Designing a nanobody against a UspA domain-containing protein

An arginine projecting from a helix was the landmark of this site on the target, a UspA domain-containing protein from Actinomycetota. The binder, a nanobody of 119 residues, met it with both acidic and aromatic side chains. All structures and binding effects described here were inferred by computation, not observed in experiments.

Target sequence: MKTIVLAYDESPEAGRALEKTVELAKVLSATVVVTSVAPVMHFAGRGIGPYDPADPPGRHRELAHDAVAILTEQGIVAKAVTALGEPGHTIVELADQEKAEMIVLGMSHHPHLSRIFGSVSEDVAHHAHCDVLLVH

Starting binder sequence: EVQLQESGGGLVQAGGSLRLSCAASGRTDSILIIGWFRQAPGKEREFVAEIAWKGGSTYYADSVKGRFTISRDNAKNTVYLQMNSLKPEDTAVYYCAAWTGIFDTDDYWGQGTQVTVSS

Folding the sequences together gives this model.
């Protein structure tokens, strides 16, 4: 029995990653851990809190639970693990803790604000200790 | 270690108001975010509102925006949920939760307080 970590957000690429995860989990008889990572602020200890207030943890909790609901409707055993941290490192750390066989994430090619998703996927691919599937 | 105690639940008619309190004790300096969840009978626990322990930024679920307000008393380590314009669908056990680690699997939870909204 195997575990897949799905890194999830609001993007269309994440939606396609979720669809691919459904397919793979059924074939592999895998459980799925859905994560959504709220990025931490790296400025010196002053301000609103340890996270970006424009990207609050509660939004990430809702996203992860929504994805779990979809997976559960498809008969897949899934749980949500929402996190605070640097997204790439945090996804890899979770995958290691869960002994995941694979990390699945969407990758946006848009050069605007989507560039941060590209850097996350590059960081995961470079540092992961399991297979990484980037879904376009 | 953090301990949370909810209070303020009760029975109220639709359109009414309640204020929930969550008193935090123990290692409260480790709290990053504190907030409210609710669970109606036969349903999964759902997010309601949160506030950053430092700085006070708030975030609300769409279902409660404009009706509920989360706030904090820094001196008392207490978080409040002001619930106005209550509807029967707001009936649930309301839980306070504190996020202290990287992953929310290490969250601390209170015991819950019942809110019942009659029509």

Numbering runs sequentially along each chain and follows no antibody scheme. The arginine, target R61, formed salt bridges with binder D104 and D107 and lay against binder F37 and W99. Nearby, the binder's CDR3 loop paired with the target strand running from V81 to L84. CDR2 covered the start of the arginine's helix, and both CDR1 and CDR2 touched a target loop bearing Y51. The starting design served as the first running best.

Candidate 1. In the computational screen, I33G with I102G was predicted to weaken binding greatly. Binder I33 had rested against target Y51 and P57, while binder I102 shared a backbone hydrogen bond with target L84. The variant could not be placed reliably on the target. Glycine removes packing surface and loosens the backbone, so either change may have contributed.

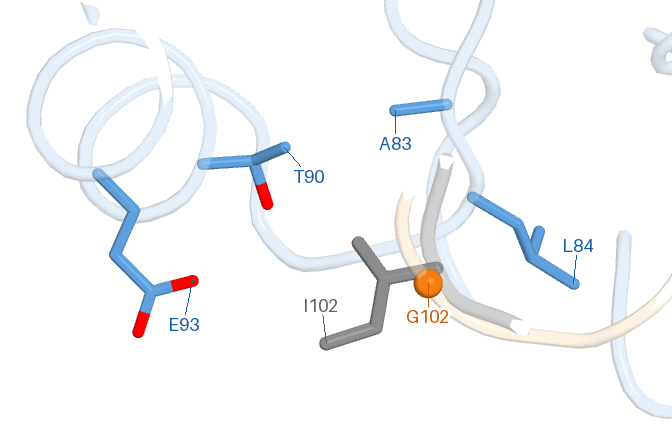
The I102G change near target A83, L84, T90 and E93, with the old side chain in gray, the new in orange and target residues in blue. Dashes in these pictures mark polar contacts in a single prediction; a bond that most other predictions lack is treated as absent in the text.

Candidate 2. The takeaway for I33L with A52S was that predicted binding deteriorated sharply. Both original binder residues had touched target Y51, and I33 also reached P57. No dependable model of the complex emerged, and the old contacts did not explain why such conservative changes cost so much.

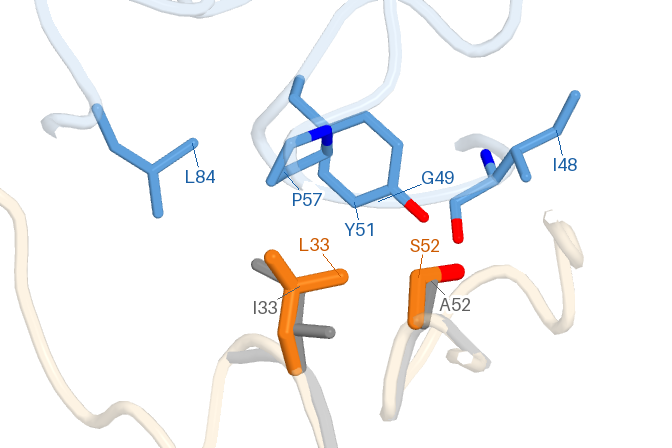
I33L and A52S overlaid on the earlier design's pose, near target I48, Y51 and P57.

Candidate 3. Given Y59W and D107G, modelled binding dropped steeply. Binder Y59 had lain across target P56, G58 and R59 and hydrogen-bonded to E62, while binder D107 paired with target R61. The new arrangement was uncertain. Losing the tyrosine hydroxyl, the negative charge or both could account for the result.

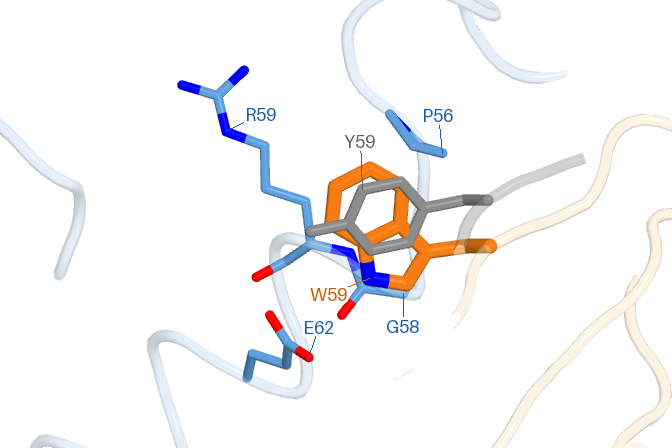
Y59W beside target P56, G58, R59 and E62.

Candidate 4. Y59W with D104G was expected to weaken binding severely. Besides replacing the tyrosine, this pair removed the aspartate that formed a salt bridge with target R61 and hydrogen-bonded to both the backbone and side chain of target T82. Binder D104 probably tied helix and strand together, but with no trustworthy structure and a second change present, its share was unknown.

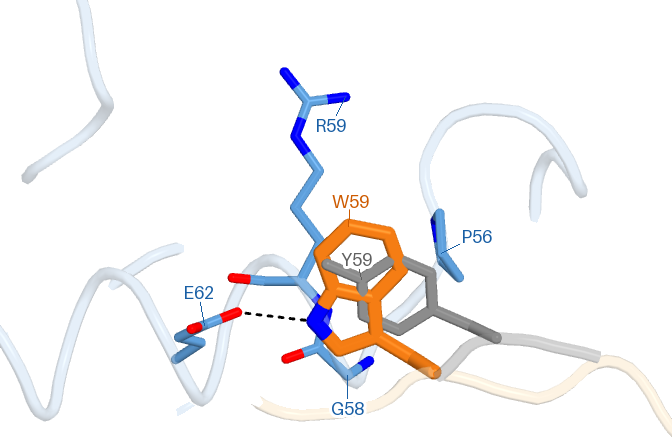
Y59W with target residues P56, G58, R59 and E62 around it.

Candidate 5. Introducing G56Q and S57E greatly lowered the binder's predicted affinity. Binder G56 had made no lasting contact, and S57 only grazed target I48, Y51 and P53. The variant had no well-defined position, and such sparse contacts offered little explanation. The loop may have needed glycine's flexibility.

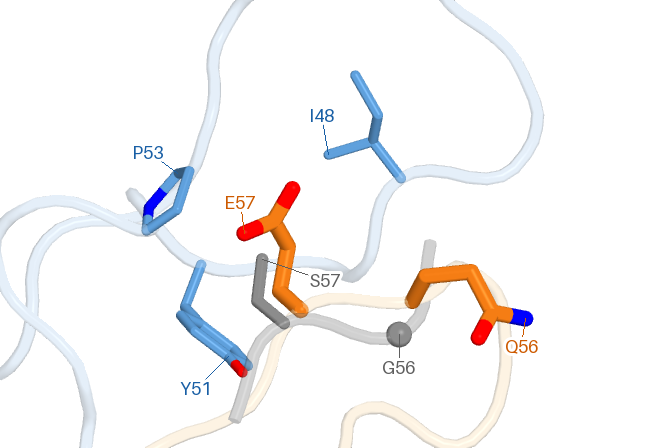
G56Q and S57E near target I48, Y51 and P53.

Candidate 6. In the screen, E50L with G56R was predicted to make binding much weaker. Binder E50 had sat against target P57 and hydrogen-bonded to the backbone of G58, whereas binder G56 had no steady partner. A carboxylate suits the exposed backbone amides at the start of a helix, and leucine cannot accept such a bond. That was one plausible cause, though no reliable complex was available to check it.

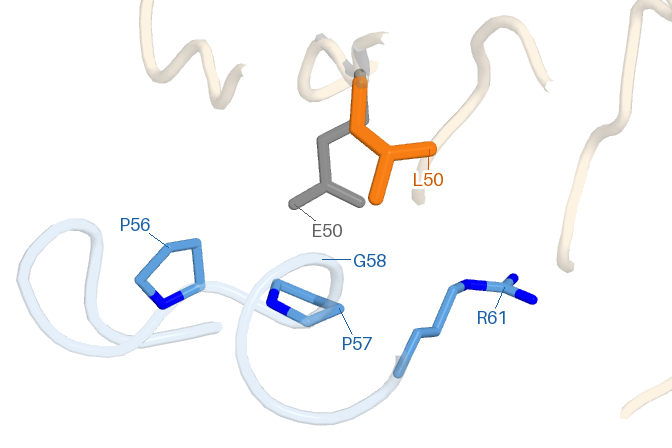
E50L superimposed on the earlier design's pose, beside target P56, P57, G58 and R61.

Candidate 7. For G55L, the takeaway was a large deterioration in computed binding. Binder G55 had merely brushed target G47 and I48, and the leucine variant could not be positioned with confidence. Leucine may have crowded that target loop or disturbed a CDR2 turn suited to glycine.

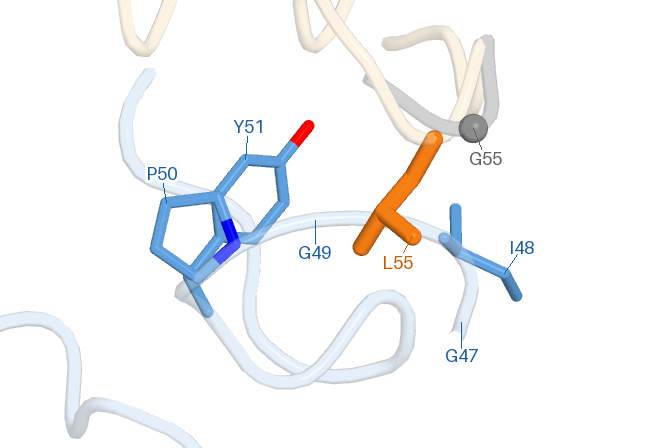
G55L laid over the earlier design's pose, along target G47 to Y51.

Candidate 8. With A52L and I102V, predicted binding fell a long way. The small binder A52 had nestled against target Y51, and binder I102 had bonded through its backbone to target L84. The new geometry was unresolved. Leucine might have been too bulky beside the target tyrosine, although valine could also have played a part.

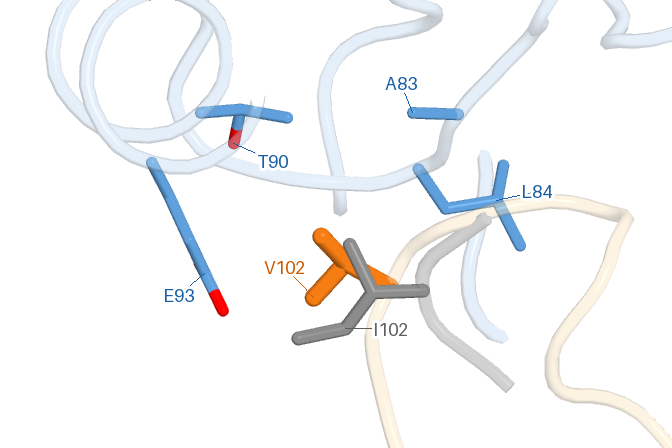
I102V near target A83, L84, T90 and E93.

Candidate 9. A52S with W99R was expected to improve binding greatly. Binder S52 kept the contact with target Y51. Binder W99 had covered target P57, R61, T82, A83 and L84, whereas R99 gave up that packing and brought a like charge close to R61. Elsewhere, binder D104 gained contact with target V81, and binder L32 left target P50. These contacts did not explain the gain, and neither change could be credited alone. Both were carried forward in the new running best.

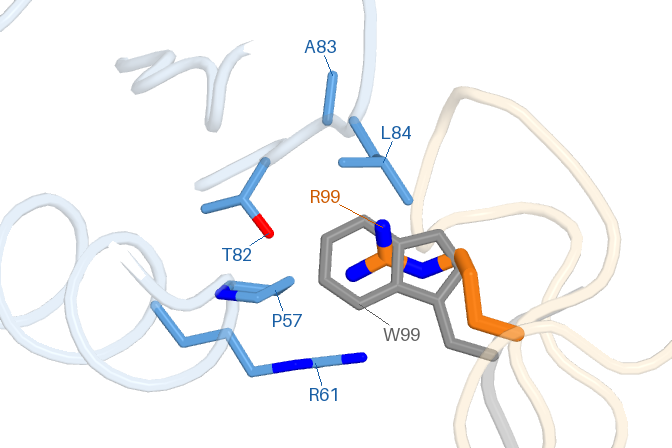
W99R among target P57, R61, T82, A83 and L84.

Candidate 10. Introducing Y59I sharply lowered the computed affinity. Binder Y59 had spread over target P56, G58, R59 and E62 and hydrogen-bonded to the last of these. Isoleucine offers neither a flat ring nor a hydroxyl, which may be why no convincing complex was found.

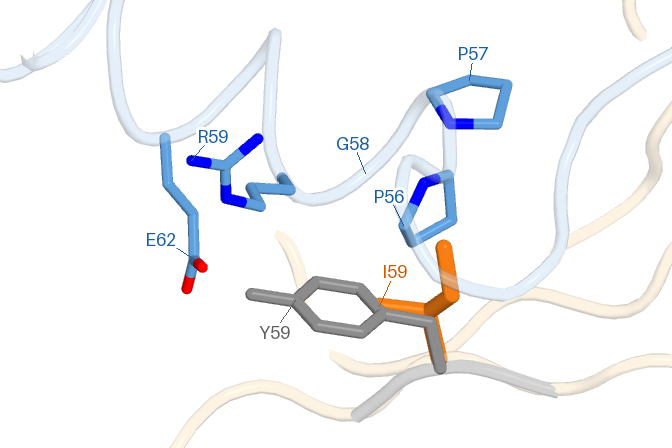
Y59I overlaid on the earlier design's pose, beside target P56, G58, R59 and E62.

Candidate 11. In the screen, F103Q was predicted to weaken binding drastically. Binder F103 had settled between the target strand, at V81 and A83, and a helix bearing T90, E93, L94 and Q97. The variant's placement was uncertain, but a flexible, polar glutamine was probably a poor filler for this partly hydrophobic groove.

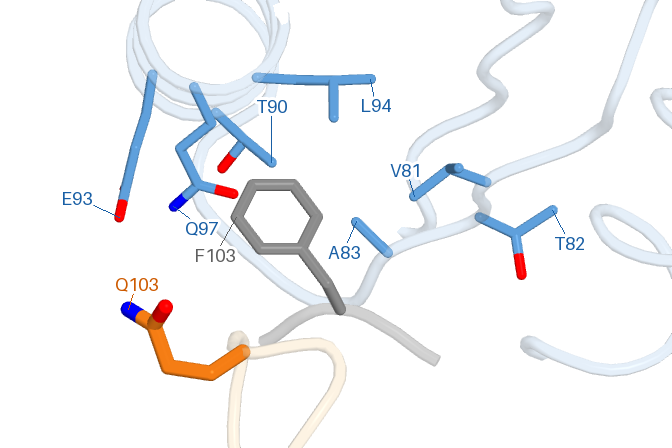
F103Q superimposed on the earlier design's pose, among target V81, A83, T90, E93, L94 and Q97.

Candidate 12. The takeaway for Y59F was that modelled binding deteriorated greatly. The ring still lay on target P56, G58 and R59, but both the hydrogen bond and the packing with E62 disappeared. A new contact between binder L32 and target L84 did not compensate. Because only a hydroxyl was removed, this was good evidence that its bond to the glutamate mattered.

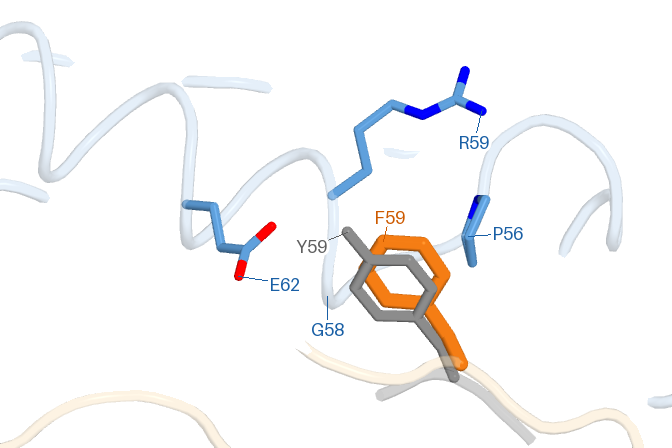
Y59F beside target P56, G58, R59 and E62.

Candidate 13. Given F103N and D107W, predicted binding dropped heavily. The pair took the binder's phenyl ring out of the groove and removed a salt bridge to target R61, leaving no credible docked structure. The loss of the ring echoed candidate 11, so the cost of D107W itself remained unknown.

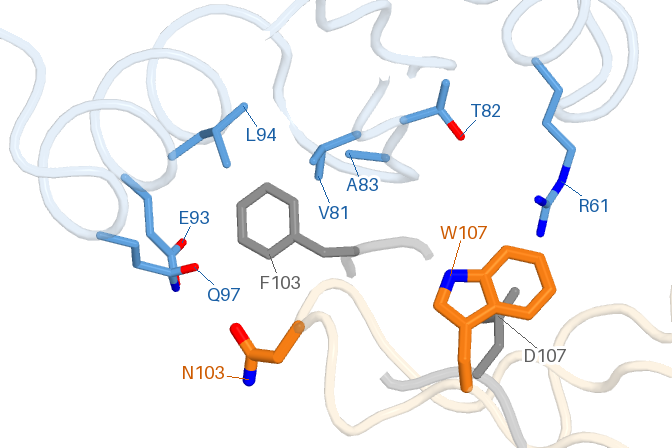
F103N and D107W laid over the earlier design's pose, near target R61, V81, A83 and L94.

Candidate 14. E50W with K54L was expected to leave binding far weaker. Binder E50 had engaged target P57 and the G58 backbone, while binder K54 only skimmed target G47. The complex could not be modelled with confidence. A bulky tryptophan in place of the hydrogen-bond acceptor seemed the likelier cause, though it was not tested alone.

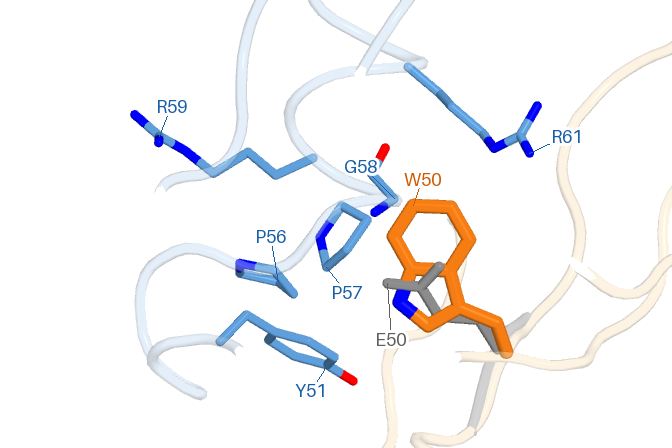
E50W overlaid on the earlier design's pose, near target Y51, P57, G58 and R61.

Candidate 15. Introducing S57H raised the binder's predicted affinity. Serine had hardly reached target Y51 and P53, whereas histidine rested against P53. Aromatic rings often sit well on proline, and this probably outweighed the lost contact between binder F103 and target Q97. S57H joined A52S and W99R in the running best.

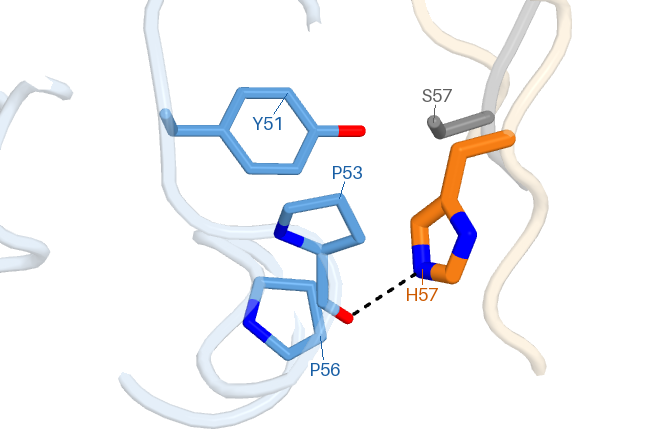
S57H near target Y51, P53 and P56.

Candidate 16. In the screen, I102L was predicted to weaken binding. The backbone hydrogen bond to target L84 survived, and binder F103 even regained target Q97, so the contacts did not account for the decline. The running best kept I102.

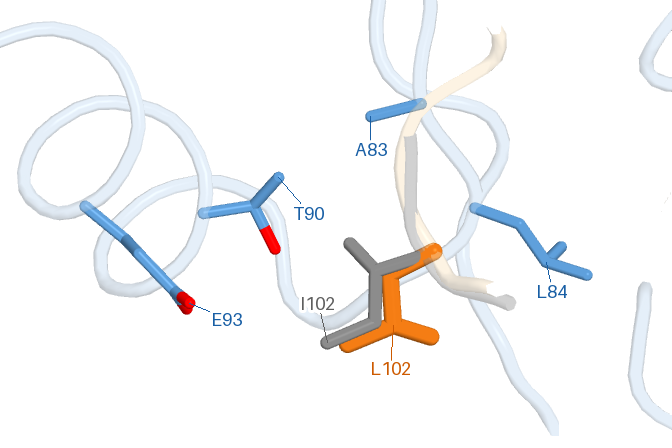
I102L near target A83, L84, T90 and E93.

Candidate 17. For E50L with Y59W, the takeaway was far poorer computed binding. The pair removed the binder groups that hydrogen-bonded to the target's G58 backbone and E62 side chain, and no reliable arrangement emerged. Greater hydrophobicity apparently could not replace these polar contacts with the helix.

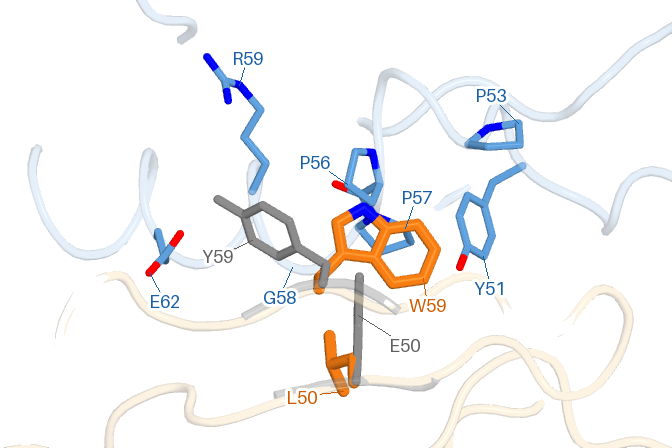
E50L and Y59W superimposed on the earlier design's pose, beside target P56, P57, G58, R59 and E62.

Candidate 18. Given I33L and I102Q, predicted binding rose. Binder L33 kept the contacts with target Y51 and P57. Binder Q102 preserved the backbone bond to target L84 and added packing and a hydrogen bond with target T90. That new polar contact was a plausible source of the gain, though the changes were not separated. Both were kept. I33L and A52S, so costly together in candidate 2, now coexisted in the running best, suggesting that their effect depended on the surrounding sequence.

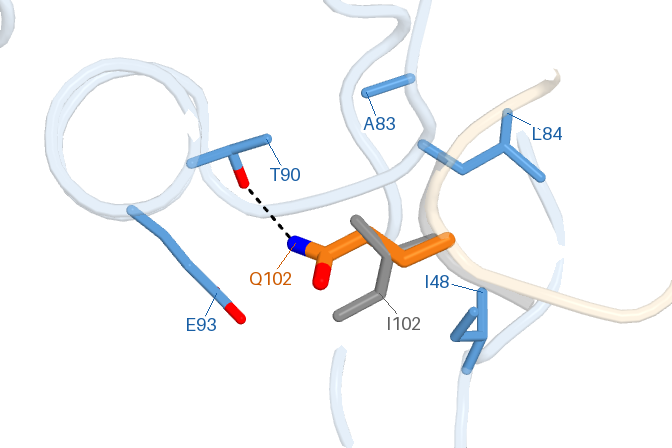
I102Q near target I48, A83, L84, T90 and E93.

Candidate 18 was the best design overall, carrying I33L, A52S, S57H, W99R and I102Q. Its predicted binding was far better than that of the starting design, and its interface was modelled with confidence.

Final binder sequence: EVQLQESGGGLVQAGGSLRLSCAASGRTDSILLIGWFRQAPGKEREFVAEISWKGGHTYYADSVKGRFTISRDNAKNTVYLQMNSLKPEDTAVYYCAARTGQFDTDDYWGQGTQVTVSS

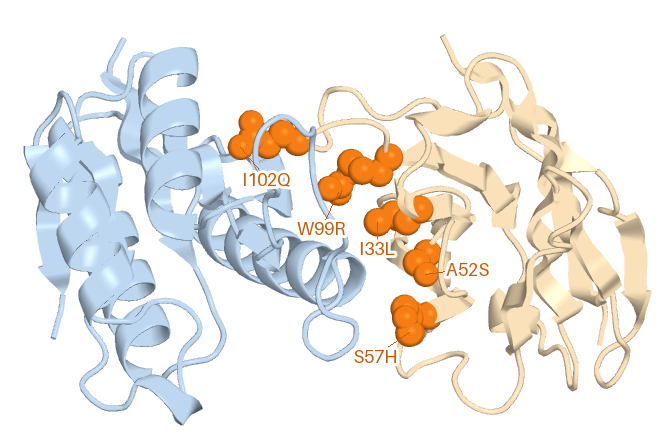
The whole final complex, with the target in pale blue, the binder in pale orange and side chains that differ from the start as orange spheres.

Taken together, the predictions favored a binder with precise polar partners for the target's arginine-bearing helix: a tyrosine at position 59 for target E62, a glutamate at 50 for the target G58 backbone, and aspartates at 104 and 107 for target R61. They also favored a phenylalanine at 103 in the groove beside the target strand. Single changes supported binder Y59 and F103, whereas the acidic residues were altered only alongside other changes. Around this core, the predictions preferred histidine at 57 against target P53 and, on the evidence of paired changes, a small serine at 52 with arginine at 99, and an aliphatic leucine at 33 with a glutamine at 102 that reached target T90. The changes to avoid, by the same predictions, were removing the hydroxyl at binder position 59, putting a polar amide at 103, giving up the acidic contacts, and placing large side chains on the CDR2 glycines, most clearly G55.